# Side chains at the interface of a minibinder and a SUKH-3 immunity protein

The starting design is an 86-residue minibinder that rests its second and third helices against the target, a SUKH-3 immunity protein.

Target sequence: MKFKTEVEELFKKSGWFEGRNVRDIFDKIPRFHEYPDFLKDFLYEYGDLNVETYKYDKNDITAYLDLTILSGKRYNLNEFLDSPRKDFGNNLYTFPLGYYHLDVSLLQCDKEGKVYMVGDFPTLVSDDFKTGIEKILMEDYSDTKEWHPDIKQWKKEEY

Starting binder sequence: SNLTFDEAKERFRELQVEYAEQKPKDRAQKKAGKYMKRVVDKGDFTLIKLEIALHLVLIAQAFGPEDDPLLDEIADVLKAMLEELQ

Co-folded model of the target and the binder:
Amino acid sequence: MKFKTEVEELFKKSGWFEGRNVRDIFDKIPRFHEYPDFLKDFLYEYGDLNVETYKYDKNDITAYLDLTILSGKRYNLNEFLDSPRKDFGNNLYTFPLGYYHLDVSLLQCDKEGKVYMVGDFPTLVSDDFKTGIEKILMEDYSDTKEWHPDIKQWKKEEY
Amino acid sequence: SNLTFDEAKERFRELQVEYAEQKPKDRAQKKAGKYMKRVVDKGDFTLIKLEIALHLVLIAQAFGPEDDPLLDEIADVLKAMLEELQ
């Protein structure tokens, strides 16, 4: 998978290189083989990285997409693989990939490649996997929808 | 004189309303505002929820083009509540 140049540079800074393969780390994770092939392929190449997006001098904050949550054994996949996500009213099955520090949110993806950021405020970042990853790393939420539980709808939020 | 936990909680409620009335447009500022409102609406002033609220407020301060004295006071009040909970 090839990302746009700006996103590729962020991955390179975190330790990614062309031909990188960490399959041996992920294949040891119980039930990881149940992930869709495109997600496994992504994690084999880009997983087990902590991807710094940018730094803010005020408050000394650095934003990270943490793709080490599975390889670091911080998550039990049984909860995700055995139960649908009910917090957006869809009985949707999702696959956790990472944690985004800035949003205090778990990065999740469904079988179709839709990209979600889920904390107390579920958001749908993109219907396309590659685009979703790029948008998160570039802080581009112009087309992001937020789940509104009171009306049971995804609504686009204006910036 | 230091605020008690209950005094800080009441001040936080007032500040949350004032912050929402500013109608912030930046994504980080909106997220902090929504989370603070959820804490106030649910009355969930637990250690974990207040730590998350403070985290989001500190990020909102970092993204602002100028210092926001309202966010500064909100951060101080959140820190006061967290100190009381230890």

From binder helix 2, Arg27 and Lys31 form salt bridges with target Asp103, while Tyr35 and Arg38 meet target Asp120 and Phe121. Helix 3 runs past target His101, Leu102 and Val104 toward the target's Tyr56, Lys58 and Asn59.

All the complexes described here are models, and every binding outcome is predicted from them rather than measured. Each design is compared with the reference, the best design so far, which is initially the starting sequence.

## Helix 3 beside target Asp103 and Val104

With L56F, computed binding goes up sharply. Binder Leu56 only grazes target Leu102 and Val104, whereas Phe56 lies against Asp103 and Val104. Binder His55 also gains a hydrogen bond to the target's Leu102 backbone, and binder Gln61 gains one to target Asn59. The broad ring probably fills space that leucine leaves open. This design becomes the reference.

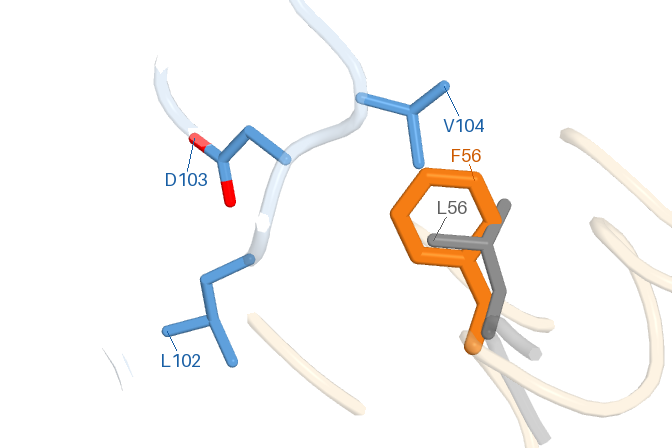
L56F, with the old side chain in gray, the new one in orange, and target Leu102, Asp103 and Val104 in blue. Here and below, any dashes link polar atoms that lie close in one sampled model; the text goes by what most predictions agree on, which may be fewer bonds.

The F56M design underperforms in silico by a wide margin. Methionine still touches target Val104 but gives up Asp103, and binder His55 loses its bond to the target's Leu102 backbone. A flexible hydrophobic chain seems a poor substitute for a flat ring, and Phe56 stays.

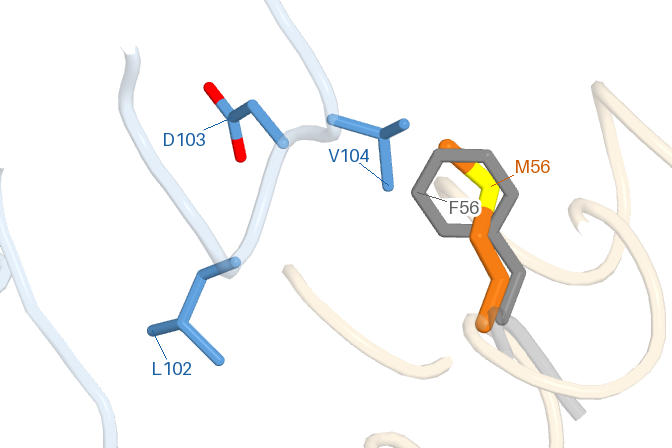
F56M beside target Leu102, Asp103 and Val104.

## Helix 2 and the loop before it

Y35K is predicted to be very harmful. Binder Tyr35 hydrogen-bonds to target Asp120 and rests against both Asp120 and Phe121, while the lysine cannot be placed with any certainty. A positive charge might seem suited to aspartate, but it apparently cannot make up for the ring's packing. The tyrosine is retained.

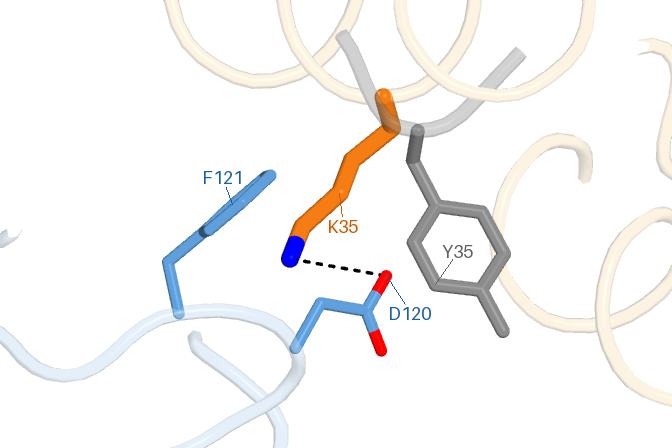
Y35K with target Asp120 and Phe121.

Computed binding hardly moves with K31Q, one turn earlier on the helix. The lysine's salt bridge to target Asp103 disappears, and glutamine finds no lasting partner. That bridge may be dispensable because binder Arg27 pairs with the same aspartate. The reference keeps Lys31.

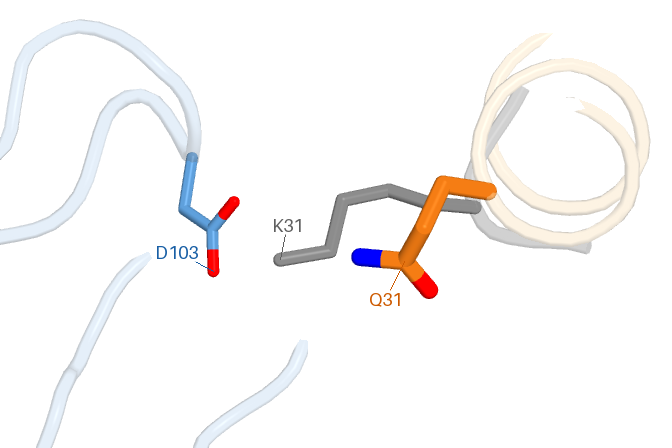
K31Q near target Asp103.

The replacement K34S is predicted to be harmless, though it brings no gain and is not adopted. Serine preserves the contact with target Phe121 but cannot form the lysine's salt bridge to target Glu146. Binder Lys31 loses its bridge too. Such charge pairs often add little when water competes for both partners.

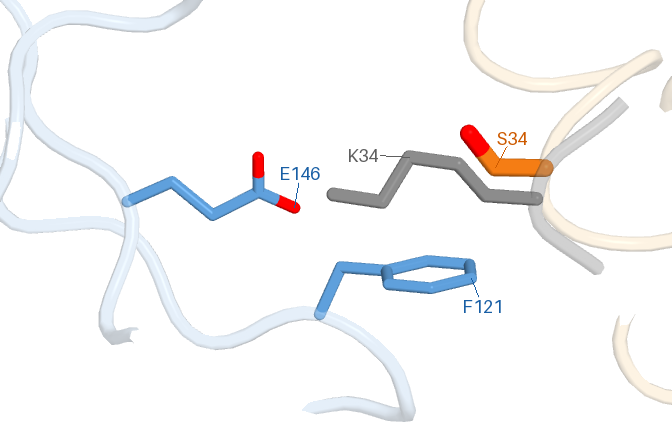
K34S with target Phe121 and Glu146.

The D26N design outperforms the reference in silico and takes its place. In the loop before helix 2, binder Asp26 has no consistent target contact, and Asn26 merely brushes target Tyr159. Nearby, binder Lys30 gains a salt bridge to target Glu146 and binder Lys31 settles against target Asp103, although binder Tyr35 loses its hydrogen bond to target Asp120. Removing a negative charge near an acidic surface may matter more than the faint direct contact.

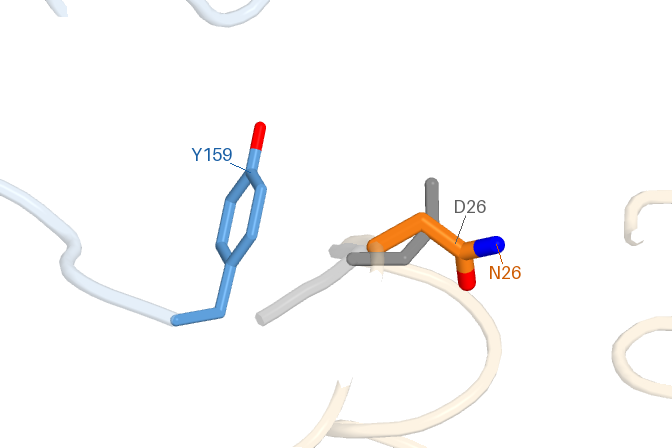
D26N near target Tyr159.

R27V sends computed binding down. Binder Arg27 forms salt bridges with target Asp103 and Glu157 and lies along Tyr141, Glu157 and Tyr159. Of these partners, the short, neutral valine keeps only Tyr159. The site appears to need both reach and charge, and arginine remains.

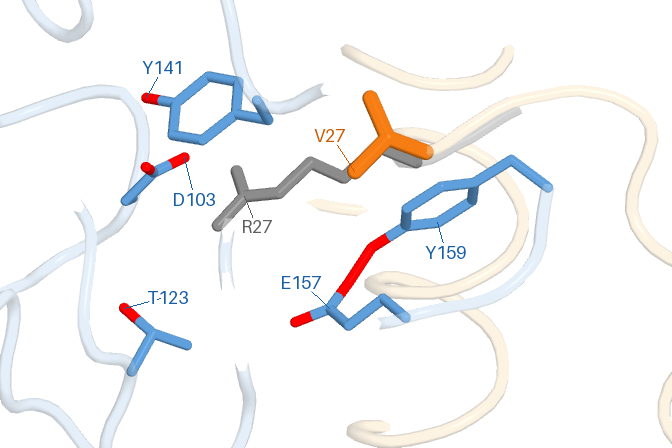
R27V among target Asp103, Tyr141, Glu157 and Tyr159.

## The target surface from Asp103 to Tyr159

Back on helix 3, F56Y performs about as well as the reference in silico. Tyrosine preserves the packing against target Asp103 and Val104 and adds a hydrogen bond to the Asp103 backbone. That bond may only repay the cost of taking the hydroxyl out of water. Phe56 is carried forward.

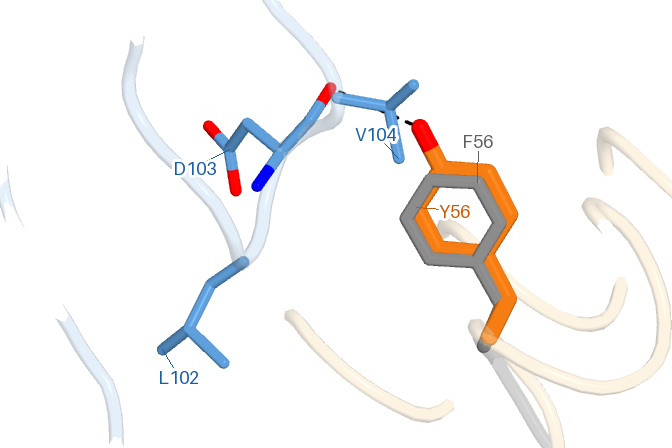
F56Y alongside target Leu102, Asp103 and Val104.

K30Y, on helix 2, is predicted to be helpful. Binder Lys30 has a salt bridge to target Glu146, a hydrogen bond to the Glu158 backbone and a contact with Tyr159. Tyrosine instead hydrogen-bonds to Glu146 and spreads across Glu146, Glu157 and Tyr159. Wider packing with a polar link preserved plausibly outweighs the lost charge pair. Tyr30 joins Asn26 and Phe56 in the reference.

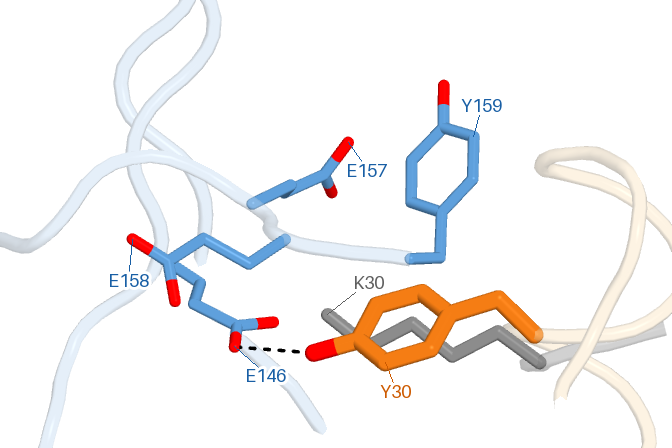
K30Y with target Glu146, Glu157, Glu158 and Tyr159.

## The target loop at Lys58 and Asn59

L58F leaves computed binding essentially level. At this helix 3 position, both leucine and phenylalanine touch target Asn59 and hydrogen-bond to it through their backbone. The larger ring finds no additional partner, and binder Asp67 loses its salt bridge to target Lys58. Leucine stays.

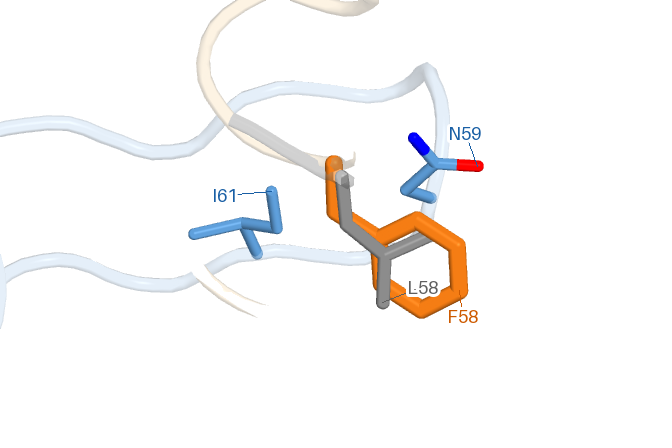
L58F beside target Asn59 and Ile61.

With L58P, the design underperforms in silico and is set aside. The backbone bond to target Asn59 survives, but the packing against it goes, along with binder Gln61's hydrogen bond to it and binder Asp67's salt bridge. Proline lacks the amide hydrogen that a helix normally uses, so it may distort this part of helix 3.

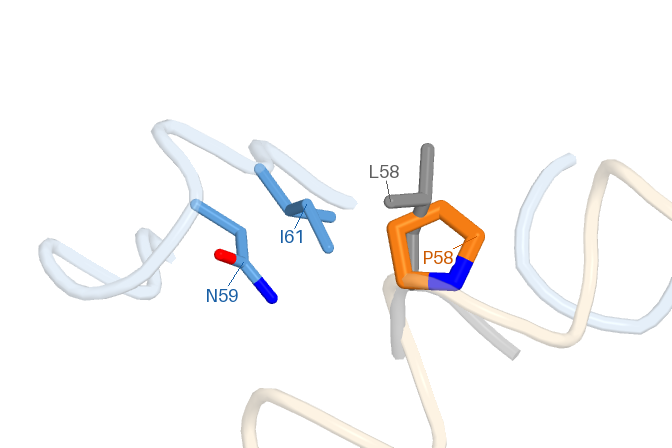
L58P beside target Asn59 and Ile61.

D67N, in the loop after helix 3, is predicted to be neutral. Asparagine gives up the salt bridge to target Lys58 and makes no stable contact in its place, which suggests that this peripheral pair contributes little. The reference is unchanged.

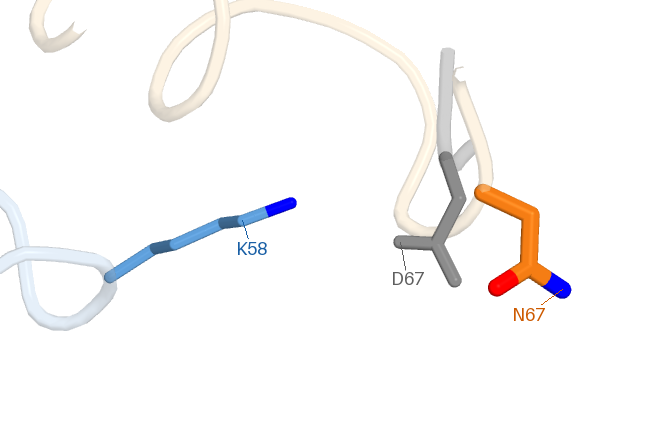
D67N near target Lys58.

## The two helices around target Asp103

Computed binding goes down steeply with F56S, so phenylalanine is kept. Where the ring covers target Asp103 and Val104, the small, polar serine holds no persistent contact, and binder Arg27, Tyr30 and Tyr35 each lose some packing. Taken with leucine, methionine and tyrosine, this points to a preference for an aromatic ring at binder position 56.

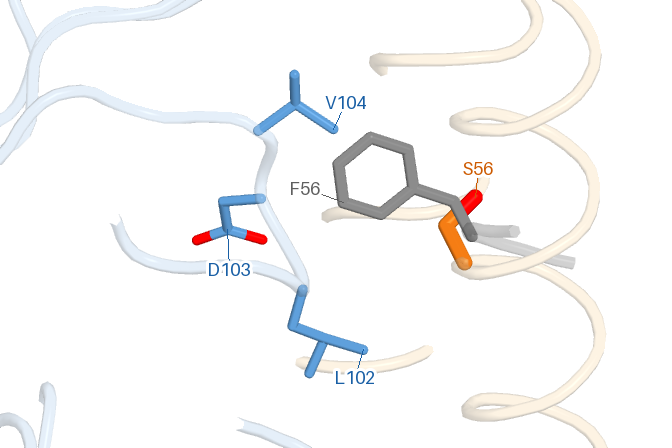
F56S with target Leu102, Asp103 and Val104.

The R27L design greatly underperforms in silico and is dropped. Leucine touches target Tyr141 and Tyr159 but, like valine, forfeits the salt bridges to Asp103 and Glu157. Hydrophobic contact alone seems unable to replace arginine. The contacts do not explain why leucine costs more than valine, and the two face different references.

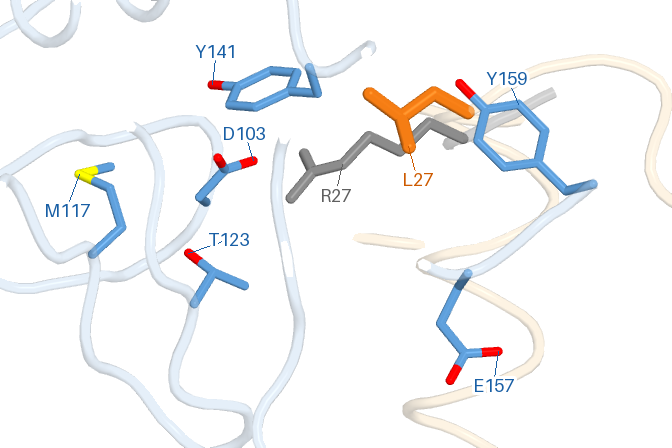
R27L among target Asp103, Tyr141, Glu157 and Tyr159.

## Helix 3 against target Tyr56

A62W is predicted to be harmful. Binder Ala62 fits against target Tyr56 and Lys58, and tryptophan keeps both while reaching target Tyr54. However, binder Gln61 loses its hydrogen bond to target Asn59, and binder Asp67 its bridge to target Lys58. The bulky ring may disturb the surrounding fit by more than its added contact is worth. Alanine is retained.

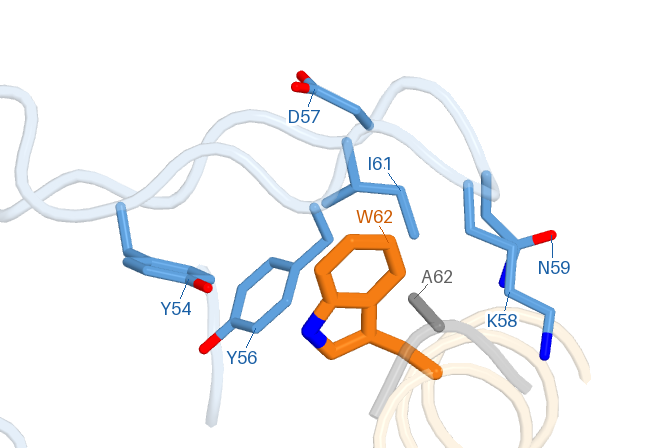
A62W with target Tyr54, Tyr56, Lys58 and Asn59.

## The whole interface

The best design overall carries D26N/K30Y/L56F. It far outperforms the start in silico, and its interface is modeled with confidence.

Final binder sequence: SNLTFDEAKERFRELQVEYAEQKPKNRAQYKAGKYMKRVVDKGDFTLIKLEIALHFVLIAQAFGPEDDPLLDEIADVLKAMLEELQ

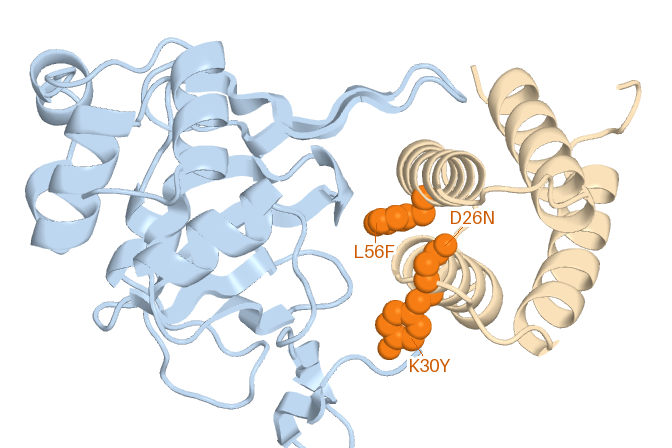
The final complex, with the target in pale blue, the binder in pale orange and the D26N/K30Y/L56F side chains as orange spheres.

The predictions favor an interface built on three binder positions: an aromatic ring at 56, either phenylalanine or tyrosine, against target Asp103 and Val104; arginine at 27, linking target Asp103 and Glu157; and tyrosine at 35, over target Asp120 and Phe121. They also prefer tyrosine to lysine at binder position 30, and neutral asparagine to aspartate at 26. The salt bridges from binder Lys31, Lys34 and Asp67 appear optional, at least when those residues are replaced singly.

For computed binding, the choices to avoid in the binder are a small or non-aromatic side chain at 56, an aliphatic one at 27, lysine at 35, proline at 58 and tryptophan's bulk at 62.